Scientist: The target is a DUF4351 domain-containing protein from Nonomuraea.

Target sequence: MGMQTYPYQGEYAESLLAEGEARGEAKGLLKILGVRGIAVPDEVRERIMACEDPAVVDGWLDRAFTVDSVEELFA

Starting minibinder: MDAIDRLIEVAEKEPEKSFAERILLKYLKAAKKNGGNAKKILSKELLKFFAENIDSERIRELIEEVAEEL

In silico complex, binder last:
């Protein structure tokens, strides 16, 4: 009957997991751009982190390893 | 088959990849595509980042092998 740890609600937990998937990819994307020395304006960083669709971020990741600027991610 | 090719093969066979595994796979493929000079794209710092975020022991071992070749 221990209620001191209140686990996630079912629907809420599913929503957090979906957001976590996109966020994980976004963190990876930003890390890669940082290691490559690509400048990422705050506006672009916020756009990347705000994206909730892992498939969209996945498309950006495909380009992140070879682009010379962040604008090329979105082309 | 070098360590990069083995890592790609193992990662592609995962039926339900984690985010880190998907990103790693894209990273390795981009490195191979870049004229075969994977060392220009790969870095030990990024490989360590992937190893810290992937649960598969097999994949972590292969990441370490790739890093040793750098």
């Amino acid at each position: 009957m221990g209620m001191q740890t209140y686990p996630y609600q079912g629907e809420y937990a599913e929503s957090l997991l979906a957001e976590g998937e996109a966020r994980g990819e976004a963190k990876g994307l930003l890390k890669i751009l940082g290691v490559r020395g690509i400048a990422v304006p705050d506006e672009v960083r916020e756009r990347i982190m705000a994206c909730e669709d892992p498939a969209v971020v996945d498309g950006w990741l495909d380009r992140a390893f070879t682009v010379d600027s962040v604008e090329e991610l979105f082309a | 088959m070098d360590a990069i090719d083995r890592l790609i093969e193992v990662a592609e066979k995962e039926p339900e990849k984690s985010f880190a595994e998907r990103i790693l796979l894209k990273y390795l493929k981009a490195a191979k595509k870049n004229g075969g000079n994977a060392k220009k794209i790969l870095s030990k710092e990024l490989l360590k980042f992937f190893a810290e975020n992937i649960d598969s022991e097999r994949i972590r071992e292969l990441i370490e092998e790739v890093a040793e070749e750098l």

Colleague: All structures and binding outcomes here are predicted by computation, not measured.

Scientist: Is the binder variant with Lys26→Phe and Tyr27→Lys an improvement or a regression over the start?

Colleague: A predicted regression, so the start remains the current lead. There, binder Lys26 forms salt bridges with target Asp58 and Asp62, and both replaced residues rest against target Phe65. The variant has no reliable docked position, but phenylalanine cannot form those bridges, and a charge at 27 may suit Phe65 poorly.

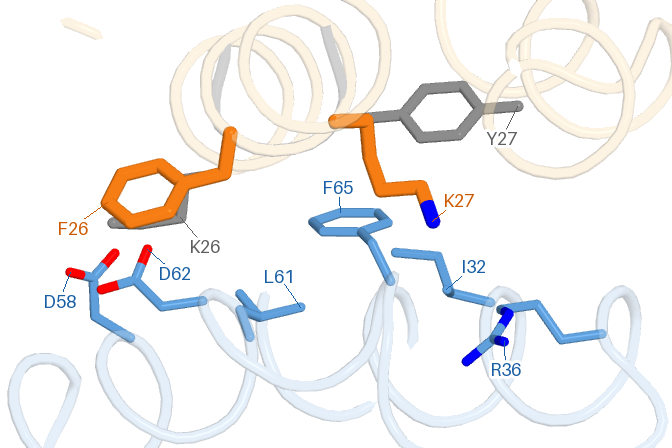
Lys26→Phe and Tyr27→Lys are overlaid on the earlier pose near target Asp58, Asp62 and Phe65, with old side chains gray, new ones orange and target residues blue. The close-ups each come from a single predicted structure, whose polar contacts are dashed; the text goes by what most predictions agree on, which may be fewer bonds.

Scientist: Is binding preserved, improved or reduced following Arg22→Lys and Tyr27→Trp?

Colleague: Preserved, in the prediction, and neither is kept. Binder position 22 gives up salt bridges to target Glu25 and Asp58 and only grazes target Glu21. Tryptophan meets target Phe65 as tyrosine does. Either those bridges add little or the larger ring compensates.

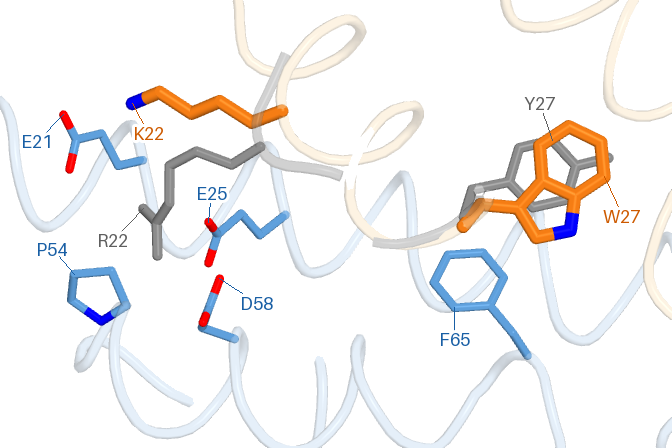
Arg22→Lys and Tyr27→Trp appear with target Glu21, Glu25, Asp58 and Phe65.

Scientist: Does the variant with Phe19→Arg and Leu46→Tyr gain or lose affinity?

Colleague: It loses predicted affinity and is dropped. In the current lead, Phe19 lies against target Gly20 and Glu21, and Leu46 against target Lys31, Ile32 and Val35. The variant's placement is uncertain. Both substitutions bring polar groups to nonpolar binder positions, and either could be responsible.

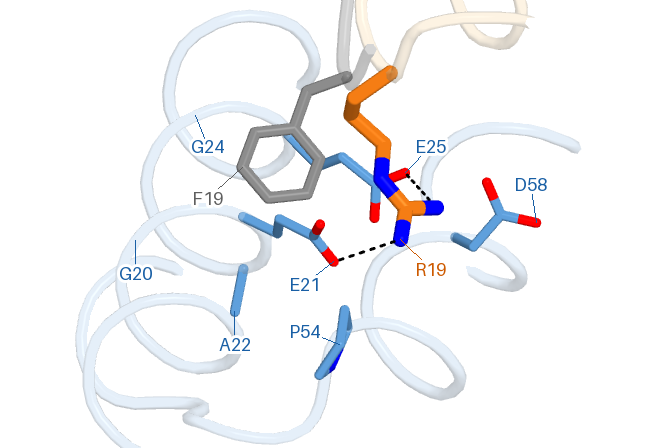
Phe19→Arg is shown near target Gly20, Glu21 and Glu25.

Scientist: What do Phe19→Glu and Tyr27→Lys do to the strength of the complex?

Colleague: They are predicted to weaken it, so neither stays. No dependable arrangement emerges to reveal new contacts. The glutamate may be repelled by target Glu21 and Glu25, while the lysine again puts a charge beside target Phe65.

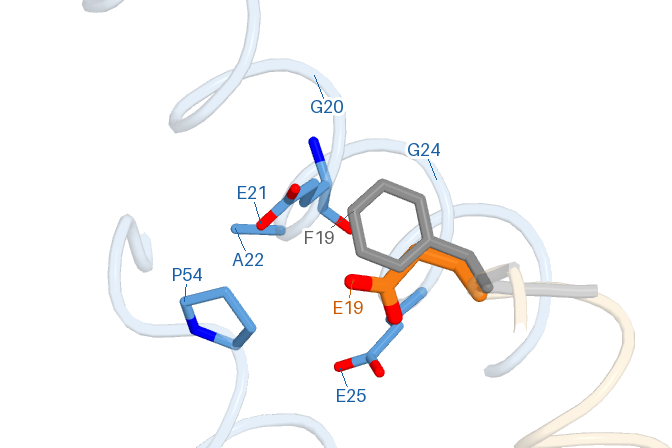
Phe19→Glu is overlaid on the earlier pose near target Glu21 and Glu25.

Scientist: Do Phe19→Leu and Lys29→Arg strengthen or weaken the complex?

Colleague: They strengthen the modelled complex, and this becomes the current lead. Binder position 19 shifts from target Gly20 and Glu21 to Glu21, Gly24 and Glu25. Binder Arg22 gains a salt bridge to target Glu21, and binder Glu45 reaches target Val35. Leucine may fit better over the space that glycine leaves on the target helix. Binder position 29 has no lasting contact either way, though it could still contribute.

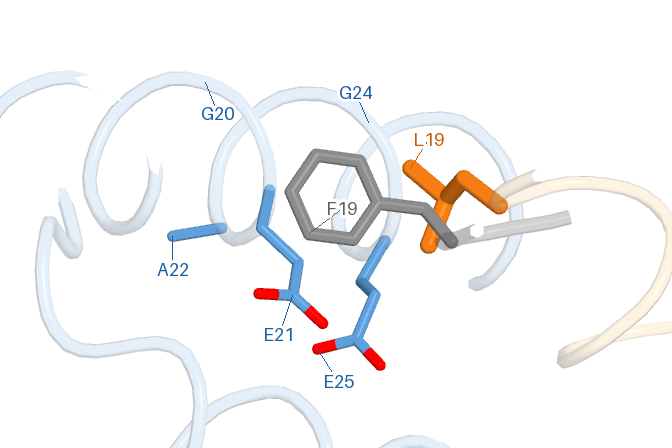
Phe19→Leu appears with target Gly20, Glu21, Gly24 and Glu25.

Scientist: Is Tyr27→Lys with Phe49→Leu an improvement or a regression?

Colleague: A large predicted regression, and both are discarded. The current lead sets Tyr27 against target Phe65 and Phe49 against target Lys31, whereas the variant cannot be placed with confidence. Lys27 has now appeared in three poorer variants, but never alone, so its share is unclear.

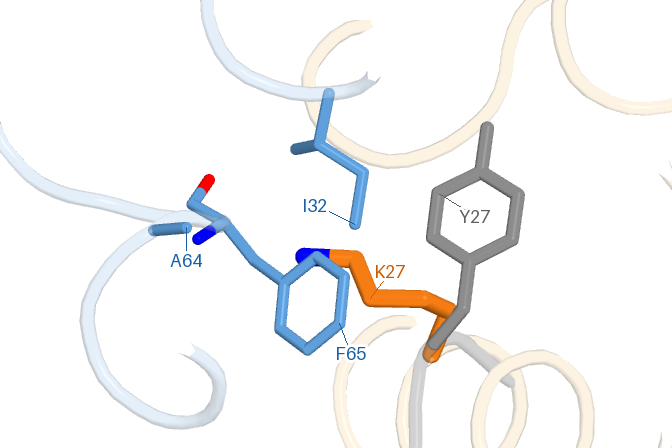
Tyr27→Lys is overlaid on the earlier pose near target Ile32, Ala64 and Phe65.

Scientist: Is binding preserved, improved or reduced following Leu46→Met?

Colleague: Improved, by prediction, and it is carried forward. On the binder's third helix, methionine keeps leucine's contacts with target Ile32 and Val35 and trades target Lys31 for Phe65. Binder Glu45 slips back from Val35. The gain belongs to this lone substitution, probably because a longer, flexible side chain reaches further across the hydrophobic patch.

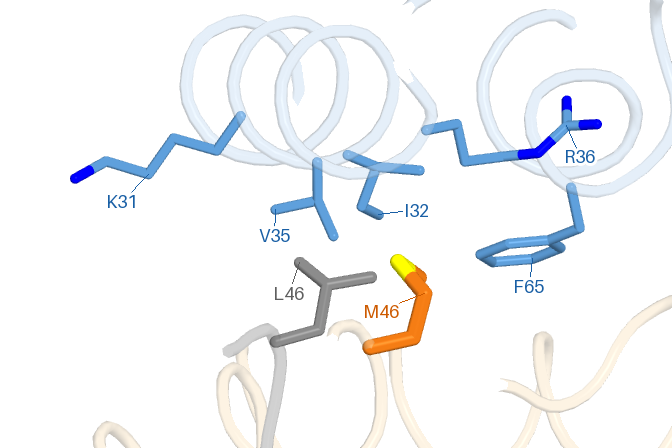
Leu46→Met is shown among target Lys31, Ile32, Val35 and Phe65.

Scientist: Does the variant with Ile4→Val and Glu45→Asp gain or lose affinity?

Colleague: It gains computed affinity and becomes the current lead. Binder position 4, in the first helix, has no stable target contact, and either acid at 45 only brushes target Val35. The contacts don't explain this gain.

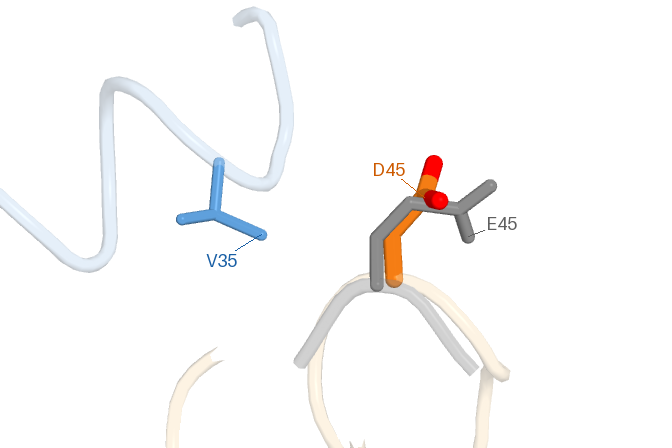
Glu45→Asp appears beside target Val35.

Scientist: What do Ile23→Val and Met46→Val do to the complex?

Colleague: They greatly weaken it in the prediction and are rejected. Binder position 23 keeps target Leu61 but loses Phe65, while position 46 keeps target Val35 but loses Ile32 and Phe65. Valine is still hydrophobic, so the likely problem is its shorter reach, at one position or both.

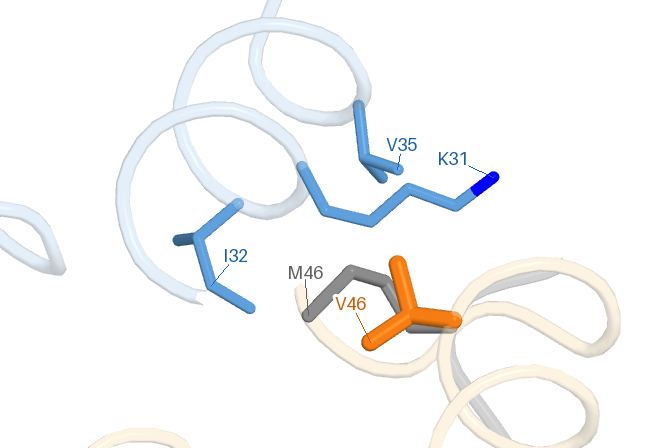
Met46→Val is shown near target Lys31, Ile32 and Val35, with the old binder overlaid on the new pose.

Scientist: Does Lys40→Arg strengthen or weaken the complex?

Colleague: It is predicted to do neither, so lysine stays. This binder loop position keeps its positive charge, and neither side chain consistently engages the target here.

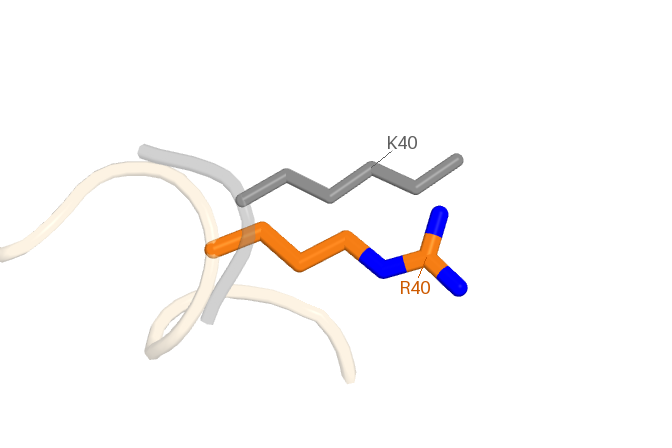
Lys40→Arg is shown with no target residue near enough to draw.

Scientist: Is Ile41→Thr with Phe49→Tyr an improvement or a regression?

Colleague: A large regression in predicted binding, so the current lead stands. Its loop residue Ile41 rests on target Thr66, whereas threonine only skims target Phe65. At binder position 49, tyrosine retains target Lys31 but loses Val35. Each substitution adds a hydroxyl, which may be costly where nonpolar surfaces meet.

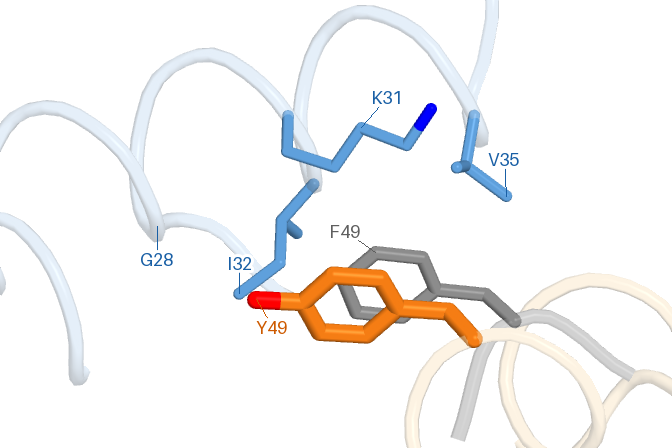
Phe49→Tyr appears with target Gly28, Lys31, Ile32 and Val35.

Scientist: Is binding preserved, improved or reduced following Ala67→Ile?

Colleague: Predicted binding is preserved, and alanine is retained. Neither residue, on the binder's fourth helix, makes sustained contact with the target, so the extra bulk presumably has nothing to grip.

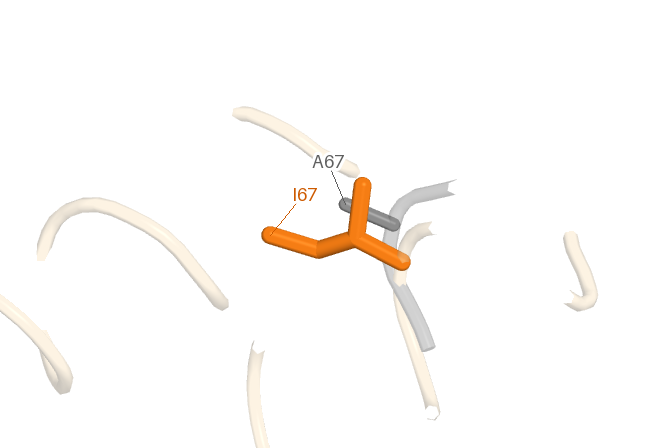
Ala67→Ile is shown with no target residue within drawing range.

Scientist: Does the binder gain or lose affinity with Glu21→Val and Tyr27→Ala?

Colleague: It gains predicted affinity, and both enter the current lead. Binder position 21 has no regular target contact before or after, while Ala27 still meets target Phe65, so a ring there is dispensable. Binder Ile23 gains contact with target Gly28, and binder Lys26 settles against target Asp62, although binder Lys40 now lies near the like-charged target Arg36. A smaller residue at 27 may let the helix seat more closely, but the two substitutions cannot be separated.

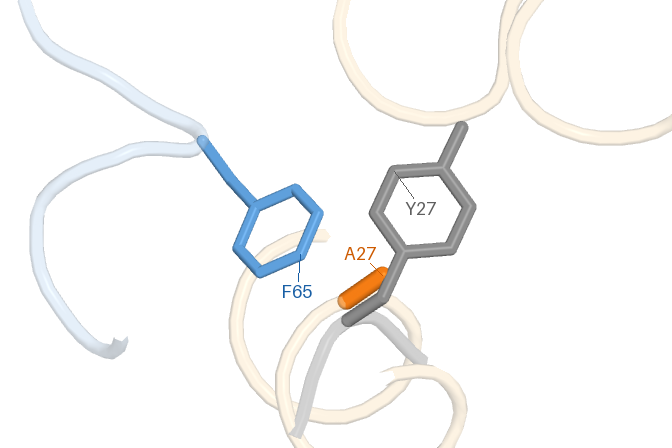
Tyr27→Ala appears beside target Phe65.

Scientist: What do Asp45→Pro and Val66→Gln do to the strength of the complex?

Colleague: They sharply weaken the modelled complex and are dropped. Binder position 45 still just grazes target Val35, and binder position 66 has no persistent contact in either form. Binder Lys40 loses the salt bridge it makes to target Asp68 in the current lead, along with its closeness to target Arg36. Proline might disturb the third helix, or glutamine might unsettle the packing of the fourth.

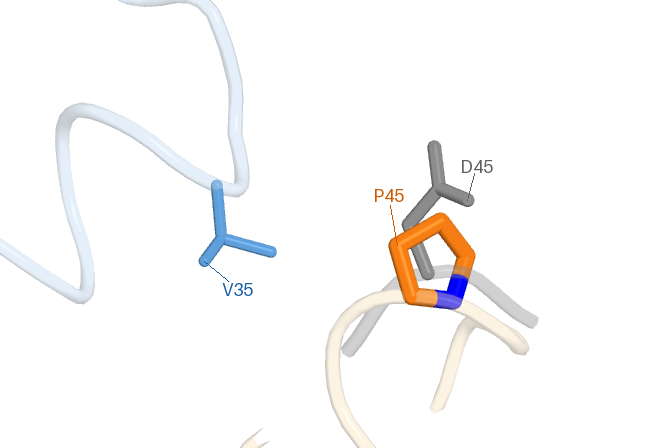
Asp45→Pro is shown next to target Val35.

Scientist: Do Lys40→Arg and Asp45→Pro strengthen or weaken the complex?

Colleague: Neither, by prediction, and the current lead is unchanged. Like lysine, binder Arg40 pairs with target Asp68 near target Arg36, and binder position 45 still brushes target Val35. Proline is tolerated here, which points toward Val66→Gln as the previous variant's problem, unless arginine is compensating.

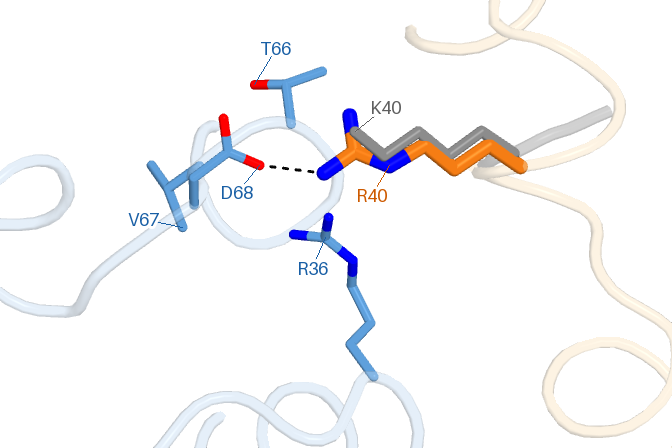
Lys40→Arg appears with target Arg36 and Asp68.

Scientist: Is Arg6→Gln with Asn37→Gln an improvement or a regression?

Colleague: Neither; it is predicted to perform on par and is not adopted. Binder position 6 holds no firm contact either way. In the binder's loop, the longer Gln37 just reaches target Thr66 where asparagine has no settled partner, apparently too lightly to matter.

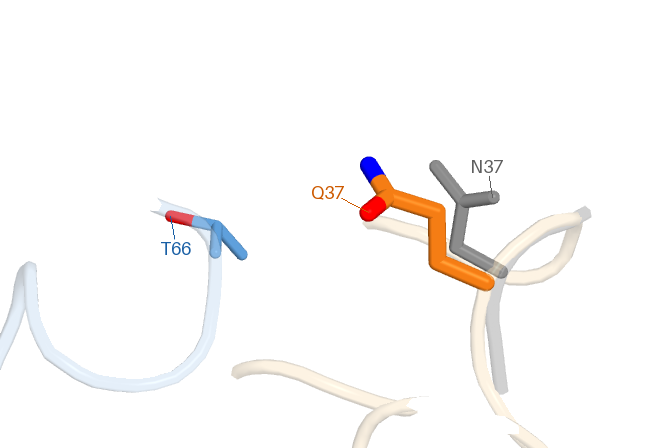
Asn37→Gln is shown near target Thr66.

Scientist: Which design comes out best overall?

Colleague: The one carrying Ile4→Val, Phe19→Leu, Glu21→Val, Tyr27→Ala, Lys29→Arg, Glu45→Asp and Leu46→Met. It is predicted to bind far better than the start, with a confidently modelled interface.

Final sequence: MDAVDRLIEVAEKEPEKSLAVRILLKALRAAKKNGGNAKKILSKDMLKFFAENIDSERIRELIEEVAEEL

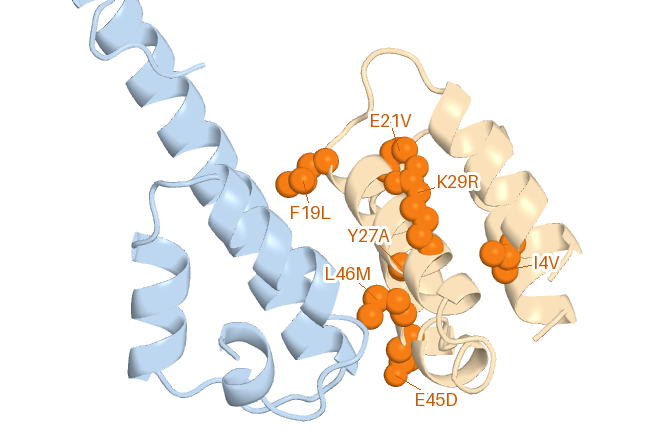
The final complex shows the target in pale blue and the binder in pale orange, with side chains that differ from the start as orange spheres.

Scientist: What does this target want from a binder?

Colleague: The predictions favor nonpolar coverage of target Ile32, Val35, Leu61 and especially Phe65. Binder Ile23, Ala27, Ile41, Met46 and Phe50 gather around that ring, while binder Phe49 covers target Lys31, Ile32 and Val35. The clearest single preference is for long, flexible methionine at 46. Alanine suffices at 27, and leucine at 19 appears to suit target Gly24 and Glu25.

Around this patch, the favored design offers positive charges to the target's acids: binder Arg22 to Glu25, Lys26 to Asp58 and Asp62, and Lys40 to Asp68. No variant isolates the worth of these bridges, and arginine seems to serve equally at 40.

The predictions disfavor variants that shorten binder positions 23 and 46 to valine, put a charge at 19 or lysine at 27, replace Lys26 with phenylalanine or Phe49 with leucine, or add hydroxyls at 41, 46 or 49. They also caution against making binder Val66 polar, even though it lies outside the interface. Each of these warnings comes from paired substitutions, so the blame on any one position remains an inference.